Engineer: The target is a BIG2 domain-containing protein from a Gemmatimonadota bacterium: MRRLSAAALLFTAACFGSLSSDPSPSGPILPEGPTTATPPPPAAPTLGPIRTLTVSAPGTLMIGGNAQVAVTARDAEGRVVPISRGQYDVFASPASVATLSDGLLLTGVSAGFVTIQAYMRDGSATTSKPVRIAP

The starting minibinder is: QFRIDRRYFPSRYYRDAKAYDFGDGVYVYHFYAEKDGHRYFIIIQARDGRIFDASIIRLPRRPQ

Co-folded model of the target and the binder:
Amino acid sequence: MRRLSAAALLFTAACFGSLSSDPSPSGPILPEGPTTATPPPPAAPTLGPIRTLTVSAPGTLMIGGNAQVAVTARDAEGRVVPISRGQYDVFASPASVATLSDGLLLTGVSAGFVTIQAYMRDGSATTSKPVRIAP
Amino acid sequence: QFRIDRRYFPSRYYRDAKAYDFGDGVYVYHFYAEKDGHRYFIIIQARDGRIFDASIIRLPRRPQ
């Protein structure tokens, strides 16, 4: 569904709950039916496909210093899409400047610039960020 | 002088270029490029417009 509106279980949605103040005052004309049946709560908006990744890392890190790196995925609406470590890869290069552990701990090794790259294994998004390692 | 051979990667193959400002005229640039079915990631480091480091990393093939 493109705009979360149309795709998501439309029944929403817009909720008609007969509330007078009328999230849907003009739509349904007071359906009566098994009126005692409360409609299910509107579904939360459905997350879209991943469109962007962001690497969280400091702009500068000292030699011998450490920083935890994180990767966040978002859909086209900017909503965070949960991802697991098996869905993406993260690299830091060159290792002579800084290293990145499997737990995404970045360690400064020598002065220079290291680049962190992250990408979804399914090809949906990629990103990169340089970090300066300072003496 | 930097090591990227521009005869193999003319600028029209670069995609999604980003520039990062580290102050004192230092910029780091990231590019993606595609040539002959292979994808590449290119890192250029420059000071005052003069490149002092460049590297290229071949990326894994992507399922499309």

Analyst: All the structures and binding effects discussed here are computed, not measured.

Engineer: Is binding gained or reduced with the binder edit F22P?

Analyst: Sharply reduced, the prediction says. F22, on the binder's first strand, rests against the target's F113, P130 and R132, with a backbone hydrogen bond to R132. The mutant has no reliable pose. Proline probably distorts the strand while removing a large nonpolar surface.

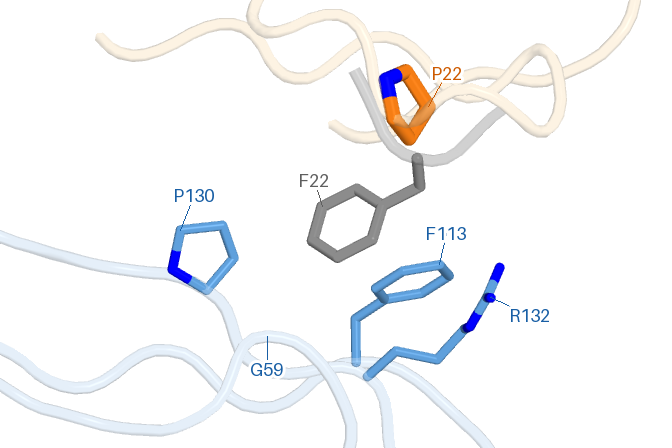
F22P is laid onto the earlier pose, with the old side chain gray, the new one orange and target F113, P130 and R132 blue. In every panel, a dashed line is a polar contact in that particular model; the text goes by what most predictions agree on, which may be fewer bonds.

Engineer: How would H30N change the interaction with the target?

Analyst: It is predicted to weaken it greatly. H30, on the binder's second strand, hydrogen-bonds to target T115 and S128 and also lies against K129 and P130. No dependable complex emerges with asparagine, which may be too short to span that patch.

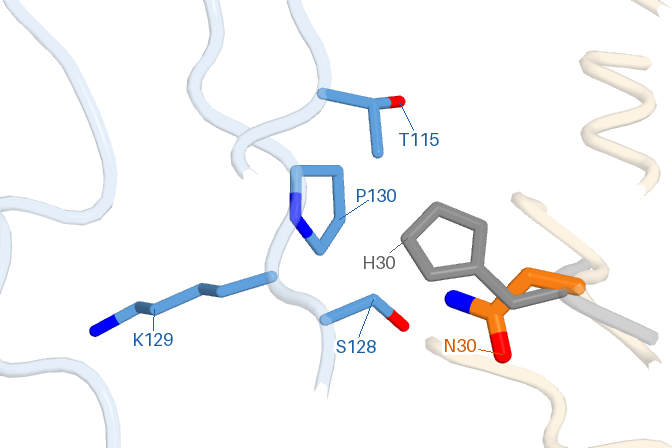
H30N is overlaid on the earlier pose beside target T115, S128, K129 and P130.

Engineer: Tell me whether H30D affects binding.

Analyst: It seems to: predicted binding weakens severely, and the binder's placement becomes uncertain. Aspartate lacks histidine's ring, and burying its charge against target T115 and S128 is probably costly.

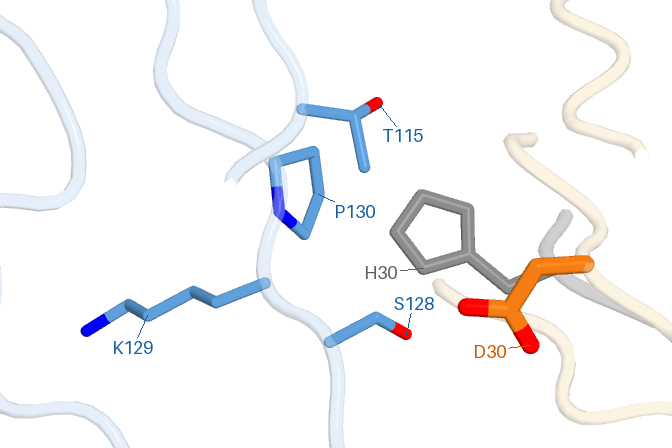
H30D is shown on the earlier pose near target T115, S128, K129 and P130.

Engineer: Does F22M undermine what the best design so far does well?

Analyst: No, it keeps pace in the prediction, though it isn't adopted. Methionine still covers target F113 and P130 but loses R132. The pose shifts, binder D24 forms a salt bridge with target R132, and binder V28 leaves target F113. A flexible nonpolar side chain apparently serves here too.

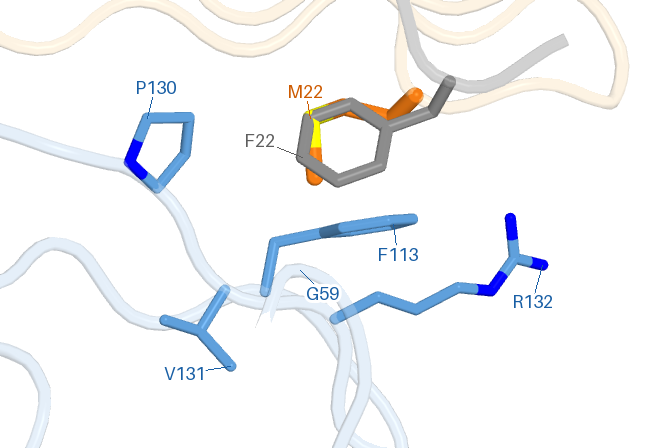
F22M appears with target F113, P130, V131 and R132.

Engineer: Is H30F likely to hurt the interaction?

Analyst: Yes, it is expected to hurt badly, leaving no trustworthy pose. Phenylalanine supplies a ring but cannot hydrogen-bond to target T115 and S128, suggesting that a ring alone is insufficient.

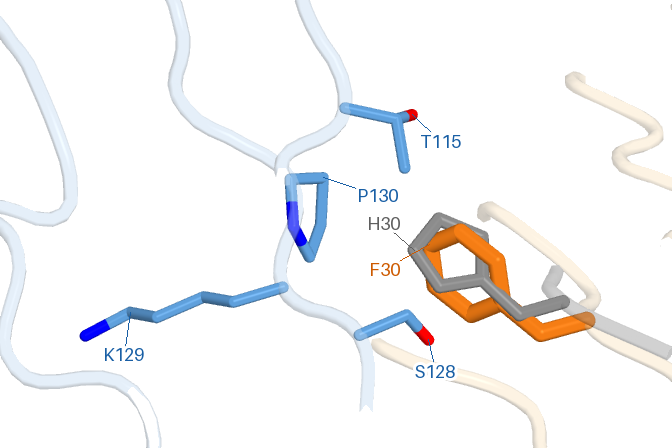
H30F is placed on the earlier pose by target T115, S128, K129 and P130.

Engineer: Is binding gained or reduced with H30R?

Analyst: Greatly reduced, as modelled, with no clear binding arrangement. Arginine can donate hydrogen bonds, but its length and charge may not suit histidine's spot beside target K129.

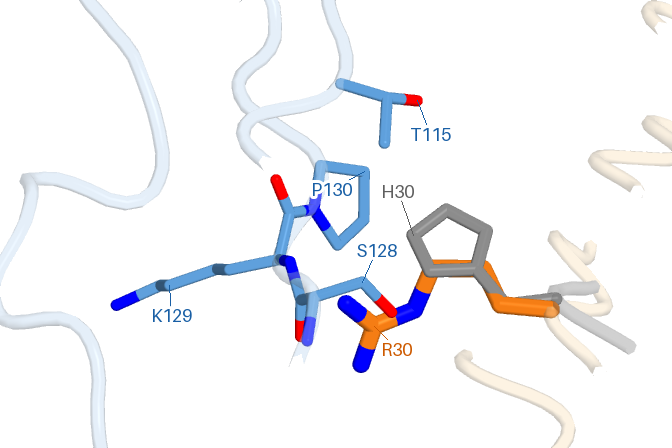
H30R is superimposed on the earlier pose with target T115, S128, K129 and P130.

Engineer: How would R62M change the interaction?

Analyst: It is predicted to change little, so the starting design stays. R62, in a binder loop, hydrogen-bonds to the backbone of target G123. Methionine only grazes that residue in a shifted pose, so the bond looks dispensable.

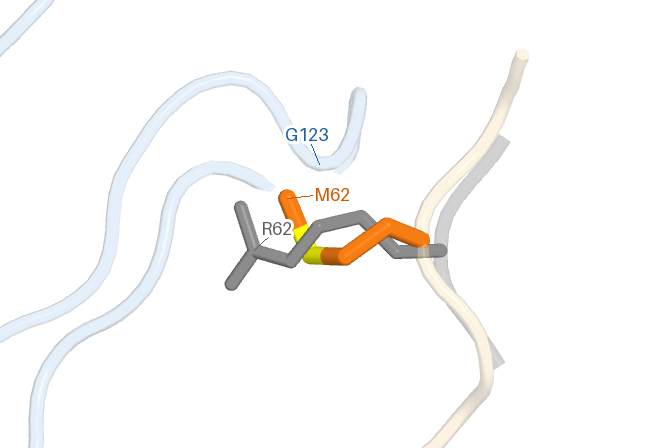
R62M is shown near target G123, with the old binder laid onto the new pose.

Engineer: Tell me whether Y20R affects binding.

Analyst: It seems to: computed binding falls steeply. Y20, on the binder's first strand, hydrogen-bonds to the backbone of target S128 and leans on P130. The mutant cannot be placed reliably, perhaps because arginine loses the ring's fit against proline.

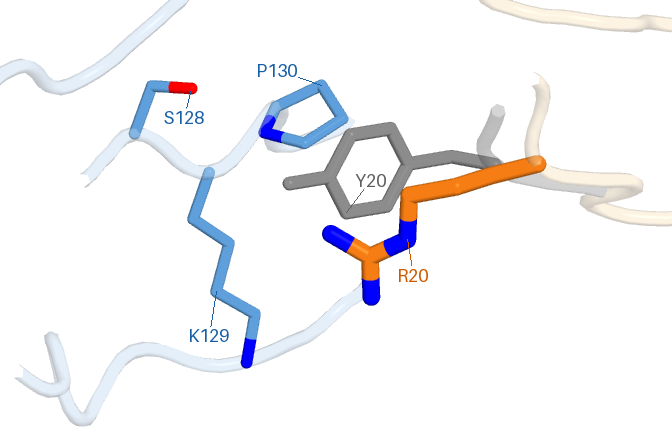
Y20R is overlaid on the earlier pose beside target S128, K129 and P130.

Engineer: Does F22H undermine the best design so far?

Analyst: Yes, predicted binding is weaker, and the pose is uncertain. Histidine is more polar than phenylalanine or methionine, so it probably suits the nonpolar patch at target F113 and P130 less well.

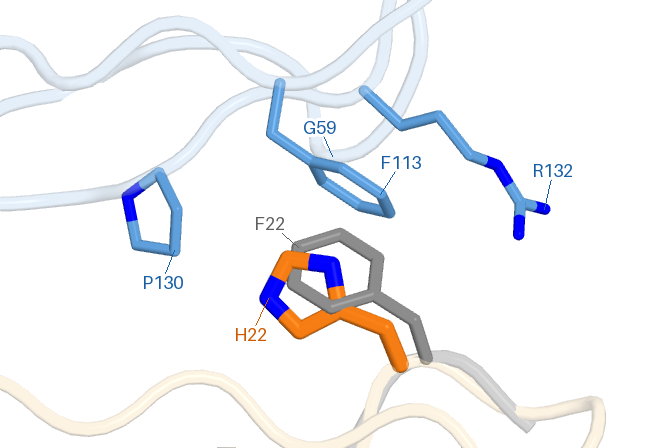
F22H is set on the earlier pose near target F113, P130 and R132.

Engineer: Is H30Y likely to hurt the interaction?

Analyst: Yes, a large loss is predicted, with no credible pose. Tyrosine's hydroxyl sits farther out than histidine's nitrogens. Taken together, the edits here suggest that target T115 and S128 favor a compact ring with well-placed polar atoms.

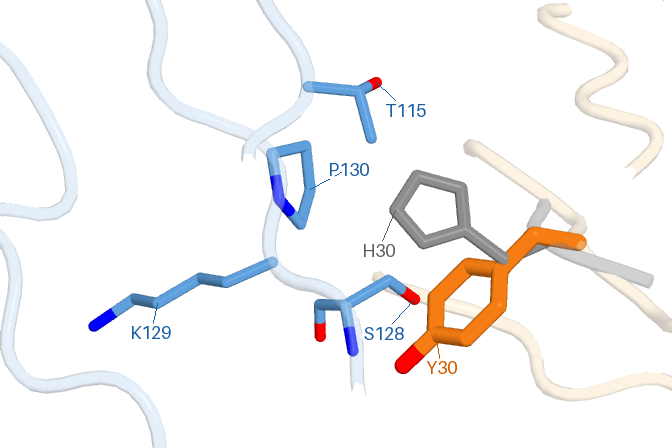
H30Y is drawn on the earlier pose with target T115, S128, K129 and P130.

Engineer: Is binding gained or reduced with F41Y?

Analyst: Much reduced in the prediction. F41, on the binder's third strand, sits against target T115, Q117 and S128. Tyrosine adds only a hydroxyl, which might crowd that surface, but there is no reliable pose to show it.

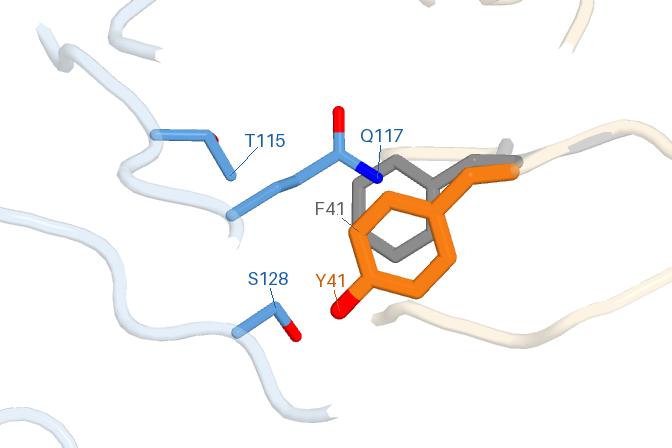
F41Y is laid onto the earlier pose by target T115, Q117 and S128.

Engineer: How would D53H change the interaction?

Analyst: It is predicted to strengthen it greatly, making this mutant the best design so far. D53, on the binder's fourth strand, has no lasting target contact, whereas histidine settles against target P94.

As the pose shifts, binder Q45 hydrogen-bonds to the backbone of target F113, and binder P60 and P63 meet target R121 and S124, respectively. Binder Y20 loses its bond to target S128, and binder V28 leaves target P130. The gain may come from ring packing, removal of the charge or the wider reseating.

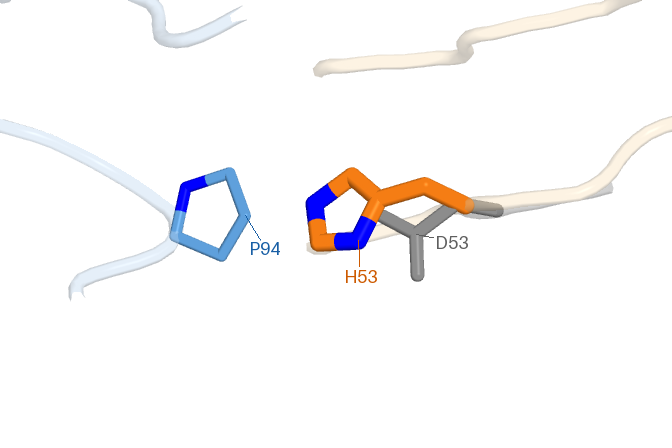
D53H is shown beside target P94, with the old binder laid onto the new pose.

Engineer: With D53H carried forward, tell me whether Y20W affects binding.

Analyst: It seems to: modelled binding weakens drastically. Binder Y20 still rests on target P130 before the edit, but tryptophan yields no convincing pose. Its larger ring may not fit.

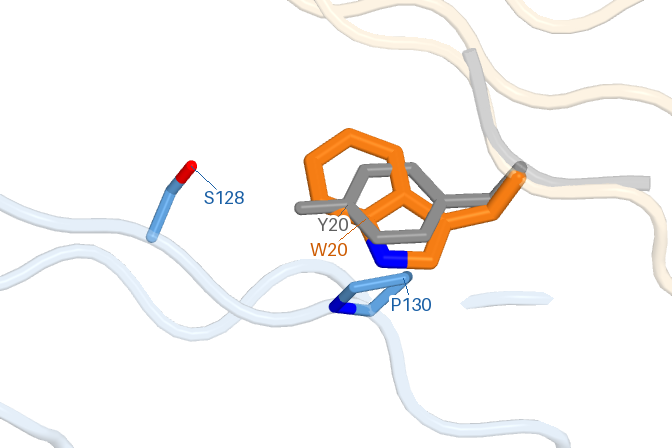
Y20W is overlaid on the earlier pose near target S128 and P130.

Engineer: Does F41L undermine the best design so far?

Analyst: Yes, predicted binding drops. Leucine keeps contact with target Q117 and S128 but loses T115. Binder H30, Y32 and Q45 lose their respective hydrogen bonds to target T115, T126 and F113. Binder Y20 regains its bond to target S128 and meets K129, and binder V28 returns to target P130, without making up the loss. Phenylalanine's broad ring may help seat its neighbors.

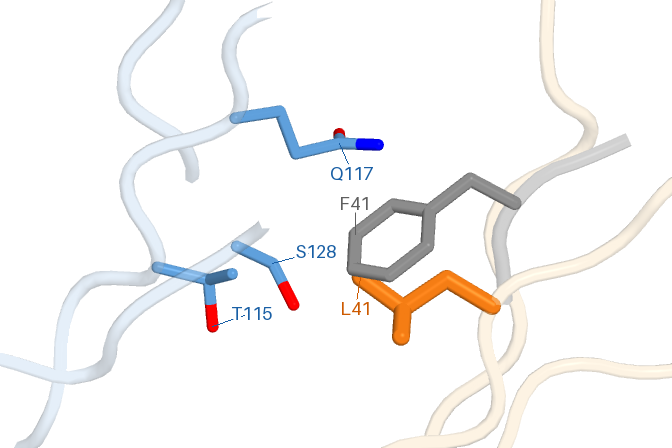
F41L appears with target T115, Q117 and S128.

Engineer: Is Y32E likely to hurt the interaction?

Analyst: Yes, it is expected to. Y32, on the binder's second strand, packs against target T126 and hydrogen-bonds to it. Glutamate hardly reaches it, and binder F41 slips off target T115. Tyrosine's reach and bulk probably both matter.

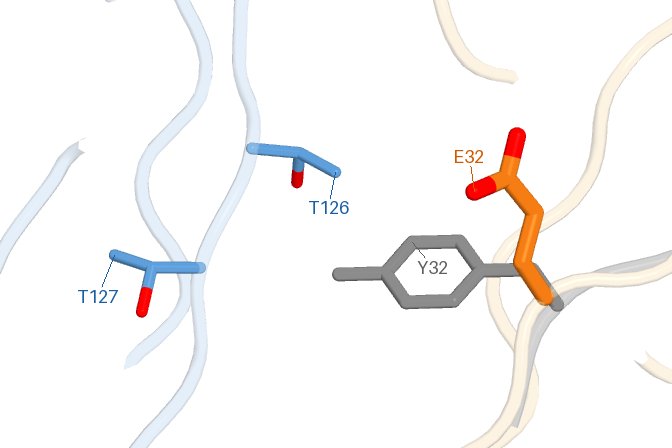
Y32E is shown beside target T126 and T127.

Engineer: Is binding gained or reduced with V28L?

Analyst: Heavily reduced, by prediction. V28, on the binder's second strand, contacts target F113. Leucine merely brushes target T115 and P130, while binder H30 loses its packing against target S128 and K129. The extra bulk seems to disturb that neighboring histidine.

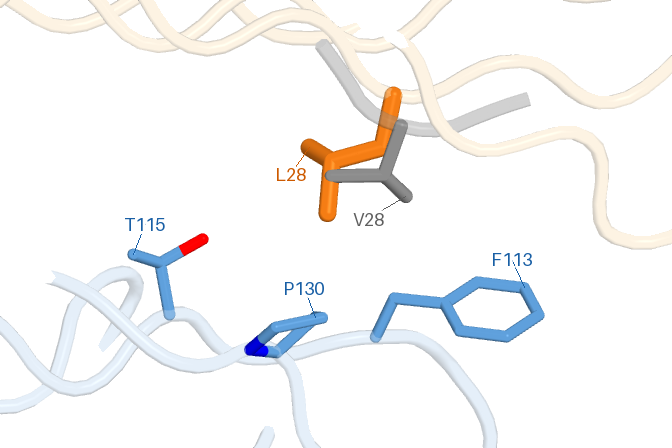
V28L appears among target F113, T115 and P130.

Engineer: How would I43S change the interaction?

Analyst: It is predicted to strengthen it, so I43S joins D53H in the best design so far. I43, on the binder's third strand, rests on target T115. Serine keeps that contact and adds a hydrogen bond as the pose shifts. Its small hydroxyl side chain plausibly suits threonine better than a purely nonpolar one does.

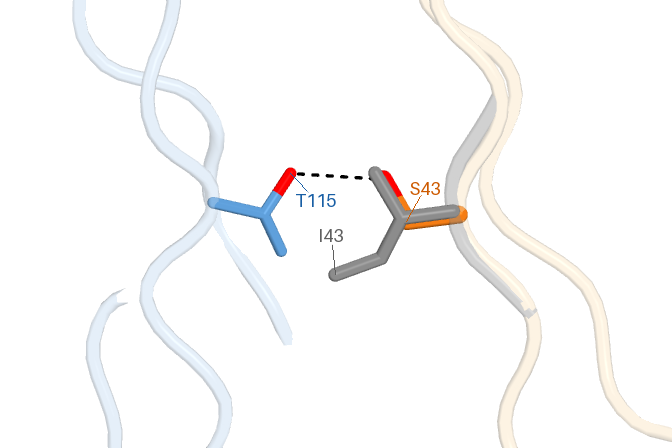
I43S is shown at target T115, with the old binder laid onto the new pose.

Engineer: Tell me whether adding S55G affects binding.

Analyst: It doesn't appear to in the prediction, and the edit isn't kept. S55, on the binder's fourth strand, only skims target S93. Glycine makes no steady contact and the pose shifts, but there was apparently little to lose.

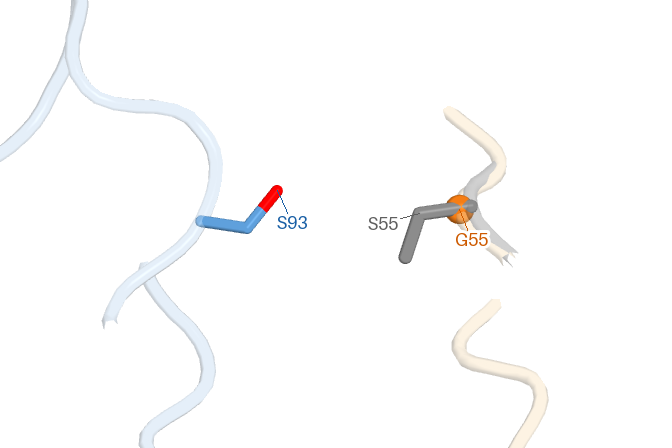
S55G appears near target S93.

Engineer: Which design is best overall?

Analyst: D53H+I43S, which has a confidently modelled interface and is predicted to bind far better than the start: QFRIDRRYFPSRYYRDAKAYDFGDGVYVYHFYAEKDGHRYFISIQARDGRIFHASIIRLPRRPQ

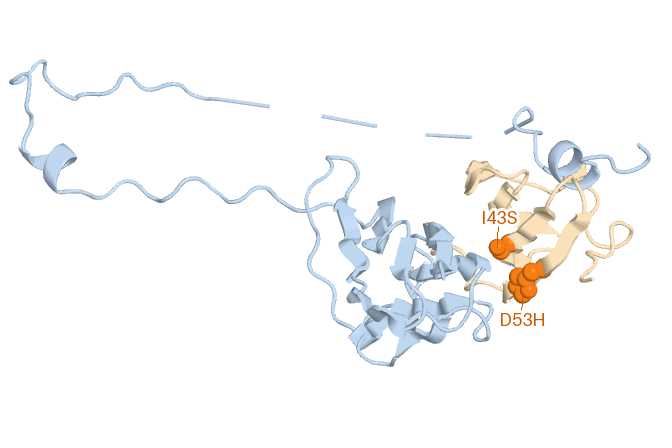
The final complex shows the target in pale blue, the binder in pale orange, and binder S43 and H53 as orange spheres.

Engineer: What does this target want from a binder?

Analyst: The predictions favor a binder sheet that covers target F113 and P130 with nonpolar side chains and offers hydrogen bonds to target T115, T126 and S128. On the binder, that means tyrosine at 20 and 32, phenylalanine or methionine at 22, compact valine at 28, histidine at 30 and phenylalanine at 41. They also favor histidine at 53 against target P94 and serine at 43 against target T115. Binder positions 55 and 62 seem less demanding.

They argue against proline or a polar ring at 22, extra bulk at 28, arginine or tryptophan at 20, glutamate at 32 and every replacement tried at 30 or 41. At 20, 28 and 41, even chemically similar side chains lose predicted binding, so exact shape appears to matter as much as chemical class.